The starting design was a nanobody, modelled against an ABM domain-containing protein from the Terrabacteria group. All three of its binding loops (CDRs) met a site formed largely by a helical stretch of the target and the loop that follows it.

Target sequence: MPFMIRFDQGTVTVEQYHAINQGLEDAGQGNPVGREYHVGYIEDDGRLSVVDIWDSMENFETFGETLLPVLEAVGADAGEPRILPVDNIILGQ

Starting nanobody: EVQLVESGGGLVQAGESLRLSCAASGSTRYVSEYGWYRQPPGKQREGVAAIRLWVRKTYAESVKGRFAISKANAKNTVYLQMNSLRPEDTAVYYCKVRKNGRDYWGQGTQVTVSS

In silico complex, binder last:
């Protein structure tokens, strides 16, 4: 069963978000195994929030070993995510 | 570098409760795992409870429903609430933190449960 990870409680800026993505790519995790979707979206106050869909907790935990050092190196505060089970995914065209 | 200090161990009777604390200091941001392990007399160290990636809690089968792990972020402190203690829970309890692929261990605190 896939699950959604929602990072919407932090103070990540758009500039930090791009630095995080670059750090992940540099570590070979730009397209991590098990992340089905990634959406970076801008809140009304300009903060950057993320919604991910992951195929398993195991794959997310593996990715987390790379994500956390990258977040620290950028100095970003991603906050604590919410983890929610996914009932359904309908793909667009 | 992370330093860990456990506290809250002691001697209790079977059926009683005890709360262990683990104060973390040093470079404690973006820890990937907080955990409690124990070493019973004459046995290998074994996992008891962990919090992984902020939210996922796991427990050894022998403690499910009796023990609870929690974290107070403002205090950089991890707790193990131990209810309905049994003599077989007697062990030295260790706090562990995993950061940047490294494990950091506390010095341990003794828990003794008498019948």
């Amino acid at each position: 069963m896939p699950f959604m990870i929602r990072f919407d409680q932090g103070t990540v800026t758009v500039e930090q978000y791009h630095a995080i993505n670059q750090g992940l790519e540099d570590a070979g995790q730009g397209n991590p195994v098990g992340r089905e979707y990634h959406v970076g979206y801008i809140e009304d106050d300009g903060r950057l929030s993320v919604v991910d869909i992951w195929d398993s907790m195991e794959n997310f935990e593996t990715f987390g070993e790379t994500l956390l050092p990258v977040l620290e190196a950028v100095g970003a505060d991603a906050g604590e995510p919410r983890i929610l089970p996914v009932d359904n995914i309908i793909l667009g065209q | 570098e992370v330093q860990l200090v456990e506290s809250g161990g002691g001697l209790v009777q079977a059926g009683e409760s005890l709360r262990l604390s683990c104060a973390a200091s040093g470079s404690t941001r973006y820890v990937s795992e907080y955990g409690w392990y124990r070493q019973p007399p004459g046995k290998q160290r074994e996992g008891v409870a962990a919090i992984r990636l902020w939210v996922r809690k796991t427990y050894a089968e022998s403690v499910k429903g009796r023990f609870a792990i929690s974290k107070a972020n403002a205090k950089n402190t991890v707790y193990l609430q131990m209810n309905s203690l049994r003599p077989e829970d007697t062990a030295v309890y260790y706090c562990k933190v995993r950061k940047n692929g490294r494990d950091y261990w506390g010095q341990g605190t003794q828990v003794t449960v008498s019948s």

Numbering runs sequentially along each chain and follows no antibody scheme. The structures and binding outcomes described here were all predicted by computation, and none was measured.

From CDR1, Tyr30 lay against the target's Leu68, Leu71 and Glu72, while Arg29 and Ser32 made polar contacts with its Asp77 and Glu65. CDR2 placed Leu53, Trp54 and Val55 on a largely hydrophobic surface, with Arg52 and Arg56 beside target Glu61. In CDR3, Arg98 and Lys99 formed salt bridges with target Glu65 and Glu72. Each trial made one change to the parent, meaning the best design up to that point.

The first trial, Trp54Ile in CDR2, gave a poorer predicted binder. The tryptophan had spread across the target's Phe7, Phe60, Leu68, Glu80 and Pro81. The variant could not be placed reliably on the target, so its contacts are unknown, although isoleucine may simply be too small to replace the broad indole ring.

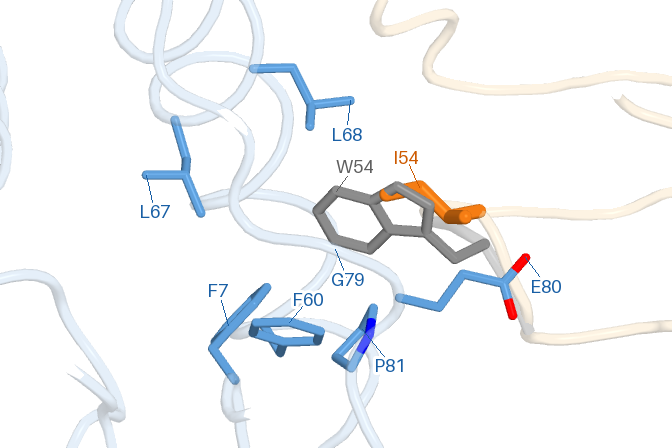
Trp54Ile is shown with the old side chain in gray, the new one in orange and target residues, including Phe7, Phe60, Leu68 and Pro81, in blue. These views use one predicted model apiece and draw its polar contacts as dashes; the text counts only contacts that most of the models share.

Next door, Leu53Met made predicted binding stronger. Methionine touched the same target residues as leucine: Phe60, Glu61, Gly64 and Leu68. The contacts alone therefore do not explain the gain, but a flexible, unbranched chain may settle more closely against the helix where Gly64 leaves room. Met53 was carried forward.

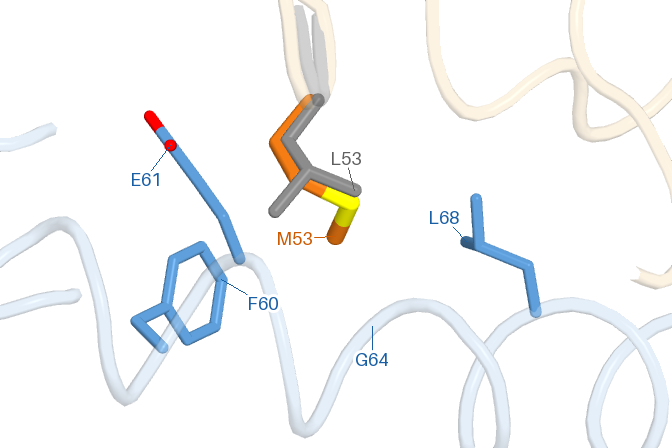
Leu53Met is shown with target Phe60, Glu61, Gly64 and Leu68.

In CDR1, Ser32Asn was predicted to stabilize the complex. Serine had hydrogen-bonded to target Glu65, whereas asparagine bonded to the backbone of Gly64 and also rested against Leu68. The longer neutral side chain probably benefited from reaching the main chain that glycine leaves exposed. Asn32 joined Met53 in the parent.

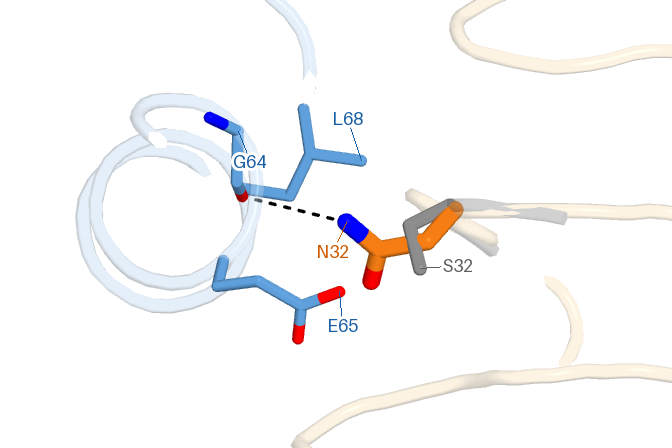
Ser32Asn is shown with target Gly64, Glu65 and Leu68.

Trp54Lys was expected to reduce affinity and was discarded. Lysine stayed against target Glu80 but gave up the tryptophan's contacts with Phe7, Leu68 and Pro81, and the binder's Tyr30 lost its hydrogen bond to the backbone of target Ala78. A positive charge near a glutamate was apparently no substitute for covering the hydrophobic surface.

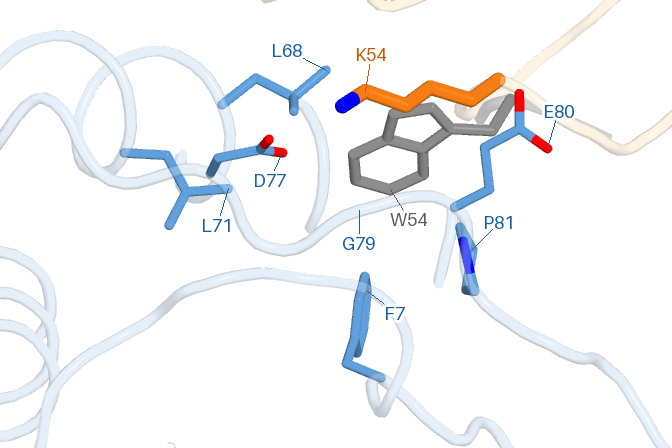
Trp54Lys is shown with target Phe7, Leu68, Leu71, Glu80 and Pro81.

With Arg52Asn, also in CDR2, predicted binding was much weaker, and arginine stayed. It had lain along target Glu61, which the shorter asparagine only grazed. The binder's Met53 also lost touch with target Phe60 and Glu61, and Asn32 lost its backbone hydrogen bond. This suggests that Arg52 helped to seat its neighbours, besides bringing positive charge to an acidic area.

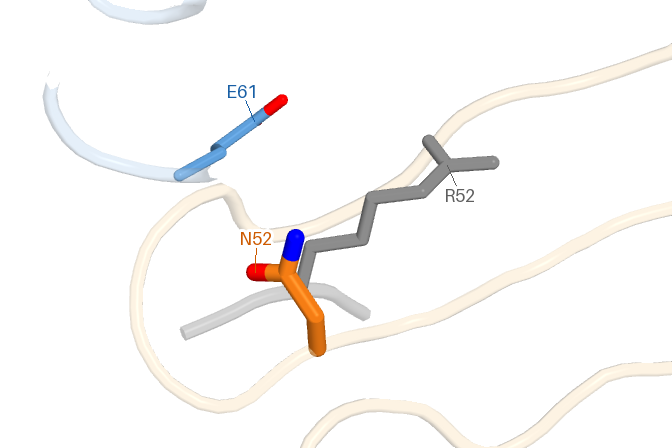
Arg52Asn is shown with target Glu61.

Tyr30Leu, in CDR1, produced a poorer predicted binder and was not kept. Tyrosine had combined contacts to target Leu68, Leu71 and Glu72 with hydrogen bonds to the backbone of Ala76 and Ala78. Leucine retained only Leu71 and Glu72. Being shorter and lacking a hydroxyl, it presumably could not bridge the target's helix and loop.

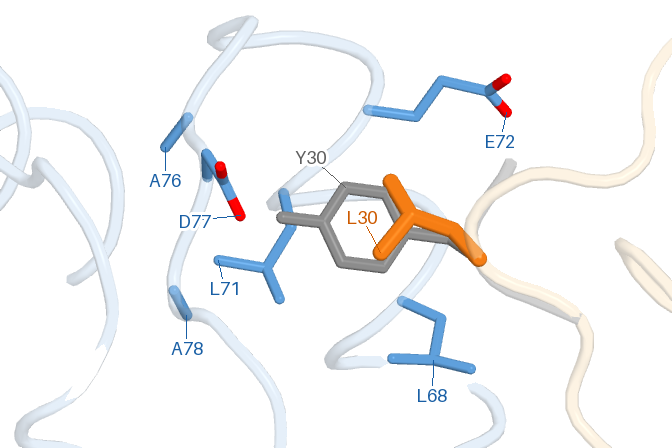
Tyr30Leu is shown with target Leu68, Leu71, Glu72, Ala76 and Ala78.

In CDR3, Gly101Arg was expected to enhance affinity. Glycine had scarcely reached target Glu65, but arginine lay against it and hydrogen-bonded to Thr66. A long, positively charged hydrogen-bond donor plausibly suits this acidic, polar part of the helix. The new parent carried Arg101 along with Asn32 and Met53.

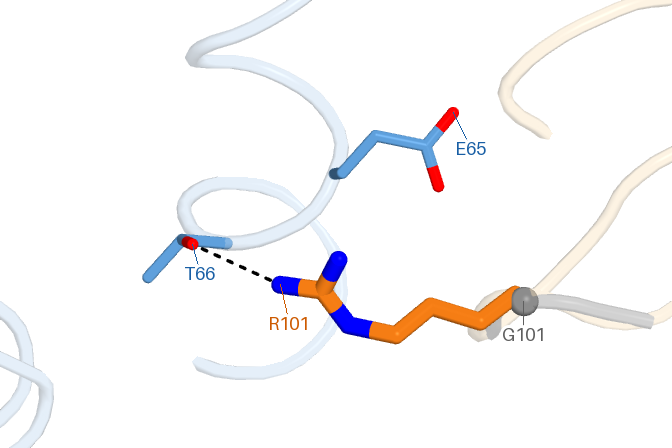
Gly101Arg is shown with target Glu65 and Thr66.

At the same position, Arg101Leu weakened predicted binding, so arginine was retained. Leucine still touched target Glu65 but could not hydrogen-bond to Thr66. The comparison suggests that arginine's charged, polar tip contributed something that bulk alone did not.

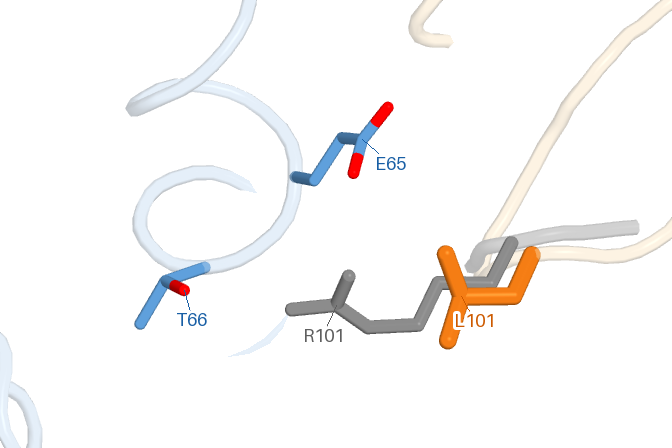
Arg101Leu is shown with target Glu65 and Thr66.

Met53Val was predicted to destabilize the complex greatly and was dropped. Of methionine's target partners, valine kept Leu68 and lost Phe60, Glu61 and Gly64. Further off, the binder's Arg52 left target Glu61, and framework Asn73 lost a hydrogen bond to target Glu80. Valine is hydrophobic, like leucine and methionine, but was probably too short to span this surface.

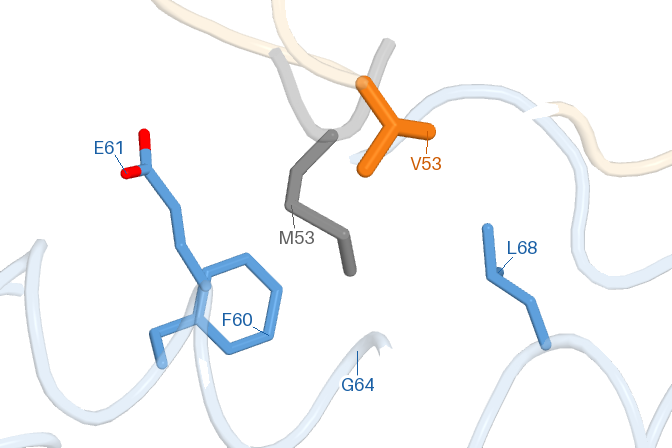
Met53Val is shown with target Phe60, Glu61, Gly64 and Leu68.

Val55Leu, further along CDR2, gave a far poorer predicted binder, leaving the parent unchanged. Valine had rested on Ile83 in a target strand, whereas leucine lost that contact and merely brushed Glu80. The binder's Asn32, Trp54 and Arg56 also lost contacts. Although chemically conservative, the larger and differently branched side chain may have shifted the way the loop sat.

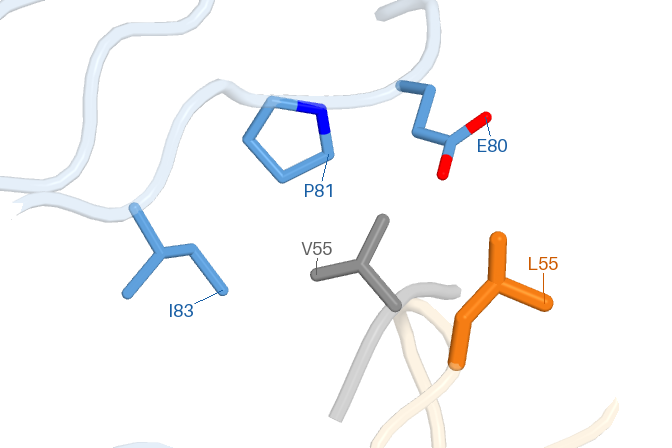
Val55Leu is shown with target Glu80, Pro81 and Ile83.

Asn32Tyr left predicted binding about the same, and asparagine remained. Tyrosine exchanged the hydrogen bond to the target's Gly64 backbone for one to the Glu61 backbone, and its ring covered Glu61, Gly64, Glu65 and Leu68. Meanwhile, the binder's Trp54 lost a contact it made in this parent with target Leu71. The position evidently had room for a larger neutral residue, but wider contact brought no net gain.

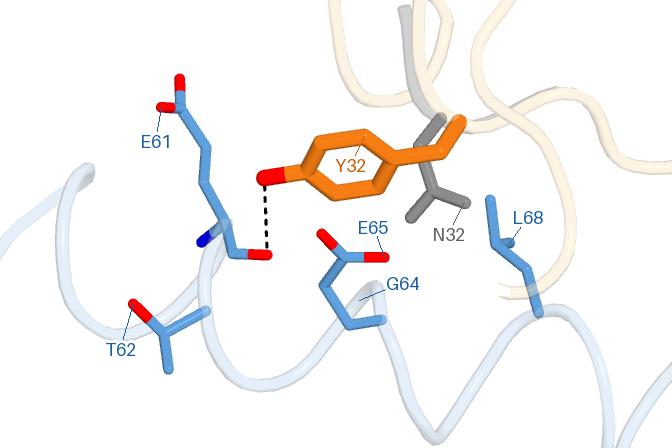
Asn32Tyr is shown with target Glu61, Gly64, Glu65 and Leu68.

In CDR3, Arg98His was predicted to be harmless, but offered no advantage and was not adopted. A hydrogen bond from histidine replaced arginine's salt bridge with target Glu65. A polar partner for that glutamate thus seemed sufficient, even without a full positive charge.

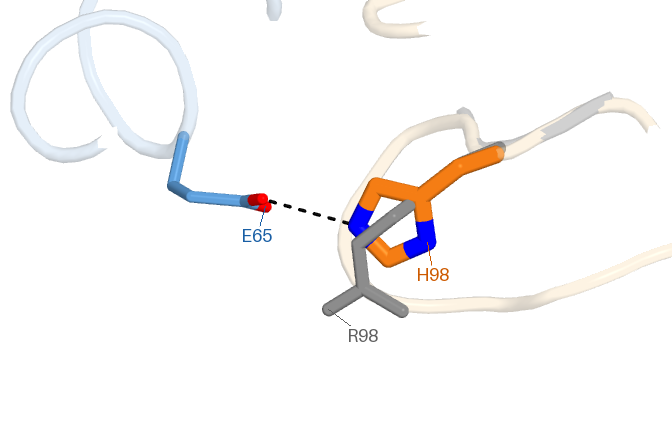
Arg98His is shown with target Glu65.

Predicted binding was much weaker with Asn32Asp, which was rejected. Aspartate lost asparagine's hydrogen bond to the target's Gly64 backbone and only skimmed Gly64, Glu65 and Leu68. The salt bridge from the binder's Arg98 to target Glu65 also disappeared. Unlike serine, asparagine and tyrosine, a charged aspartate side chain cannot donate a hydrogen bond, and it was probably repelled by the nearby glutamates.

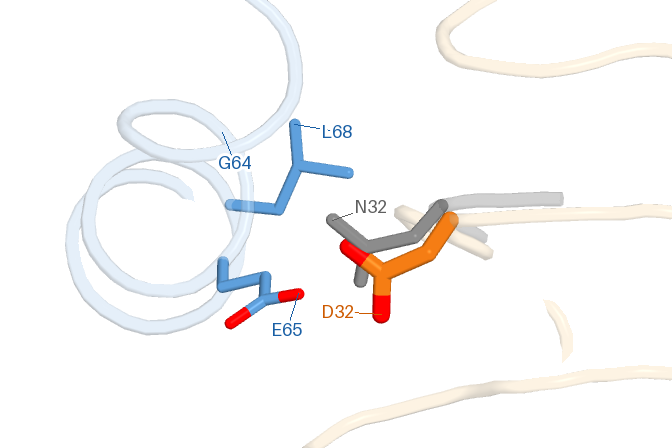
Asn32Asp is shown with target Gly64, Glu65 and Leu68.

Arg29Gln, in CDR1, had no appreciable effect on predicted binding, and the parent was kept. The salt bridge with target Asp77 vanished, and glutamine made only a glancing contact with Glu72. That bridge apparently contributed little, as is common for charge pairs exposed to water.

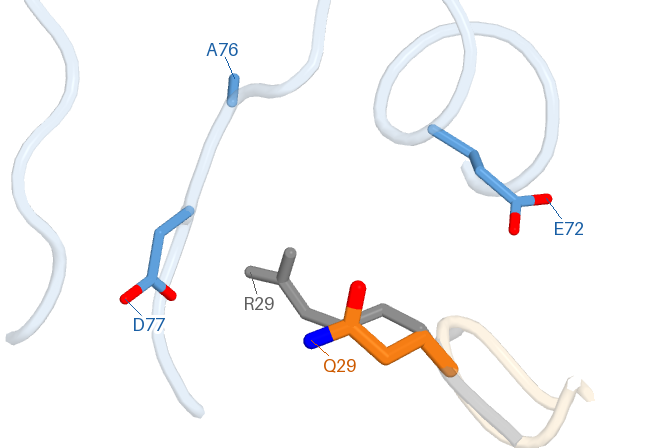
Arg29Gln is shown with target Glu72, Ala76 and Asp77.

Arg98Asp was predicted to be harmful and went no further. In place of arginine's salt bridge to target Glu65, aspartate made no consistent contact with the target, and the binder's Arg101 lost its hydrogen bond to target Thr66. Since histidine had been tolerated, the likely difficulty was a short, negative side chain that could not partner the glutamate.

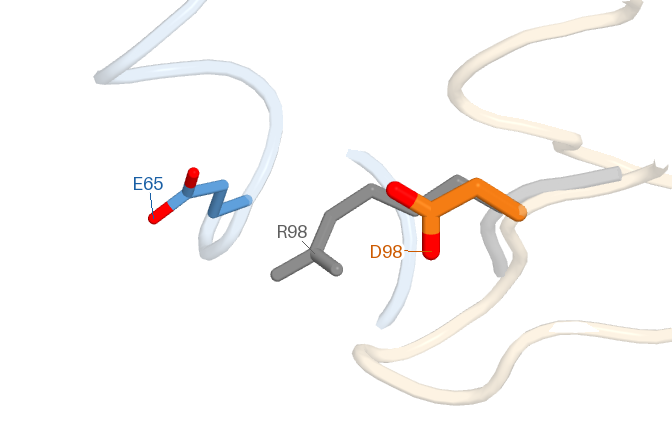
Arg98Asp is shown with target Glu65.

Arg101Pro was expected to reduce affinity sharply and was set aside. Proline lost arginine's contacts with target Glu65 and Thr66 and formed no lasting ones of its own. New polar contacts from the binder's Arg56 and Asn100, to target Glu58 and Glu65 respectively, did not compensate. Besides lacking arginine's reach and charge, proline restricts the backbone and may have distorted CDR3.

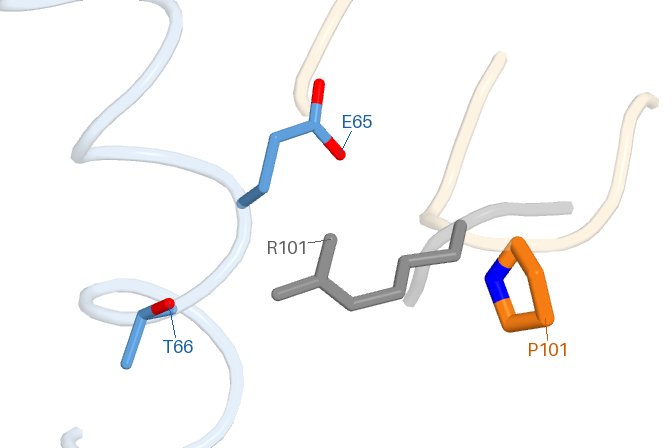
Arg101Pro is shown with target Glu65 and Thr66.

Trp54Val made a poorer predicted binder, so tryptophan stayed. Valine touched only target Glu80, abandoning Phe7, Leu68, Leu71 and Pro81. Together with the isoleucine and lysine trials, this suggests that the site favored a large, flat ring, which neither a smaller hydrophobic group nor a long flexible chain could replace.

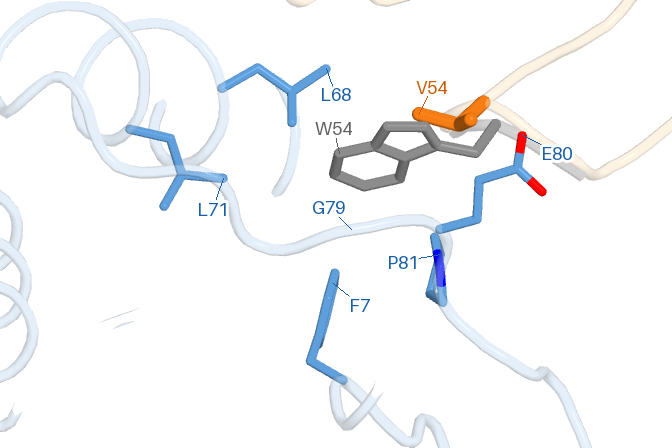
Trp54Val is shown with target Phe7, Leu68, Leu71, Glu80 and Pro81.

With Met53Lys, predicted binding was far weaker, and methionine was retained. Lysine kept the contact with target Leu68 but lost Phe60, Glu61 and Gly64. The binder's Arg52 gained a salt bridge with target Glu61, yet Trp54 moved off target Leu71 and Glu80, and Val55 left Ile83. Lysine has ample length, so the likely cost was placing a charge on a hydrophobic patch.

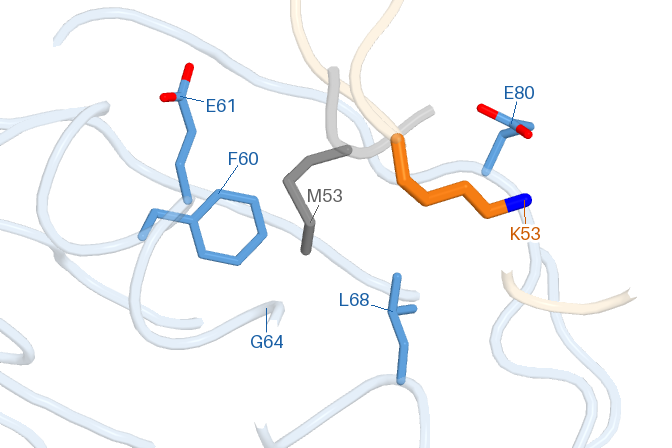
Met53Lys is shown with target Phe60, Glu61, Gly64, Leu68 and Glu80.

The best design overall carried Ser32Asn, Leu53Met and Gly101Arg, one change in each CDR. It was a far better predicted binder than the starting design, and its interface was modelled with confidence.

Final nanobody: EVQLVESGGGLVQAGESLRLSCAASGSTRYVNEYGWYRQPPGKQREGVAAIRMWVRKTYAESVKGRFAISKANAKNTVYLQMNSLRPEDTAVYYCKVRKNRRDYWGQGTQVTVSS

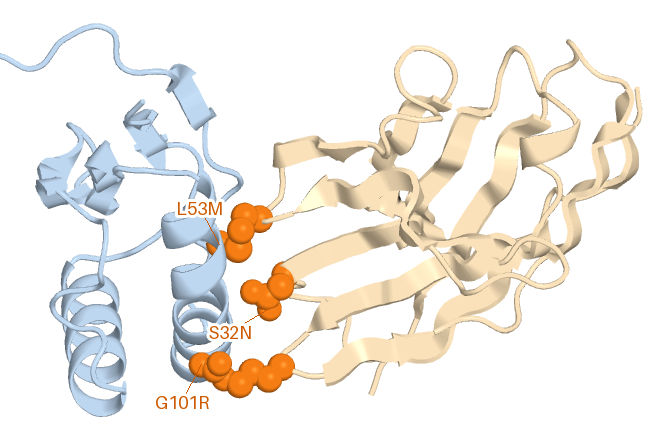
The final complex is shown with the target in pale blue, the binder in pale orange and the side chains that differ from the start as orange spheres.

For this target, the predictions favored close coverage of the hydrophobic surface around its Phe7, Phe60, Leu68, Leu71 and Ile83. On the binder, that meant tryptophan at position 54, a long uncharged hydrophobic chain such as methionine at 53, compact valine at 55, and tyrosine at 30, where it could also hydrogen-bond to the target's loop. Along the acidic side of the target's helix, around Glu61 and Glu65, they favored arginine at binder positions 52 and 101, arginine or histidine at 98, and a neutral donor able to reach the backbone, asparagine or tyrosine, at 32. The charge at position 29 appeared dispensable. The predictions argued against smaller side chains at 30, 52 and 54, valine at 53, lysine at 53 or 54, leucine at 55, leucine or proline at 101, and negative charge at 32 or 98, facing the target's glutamates.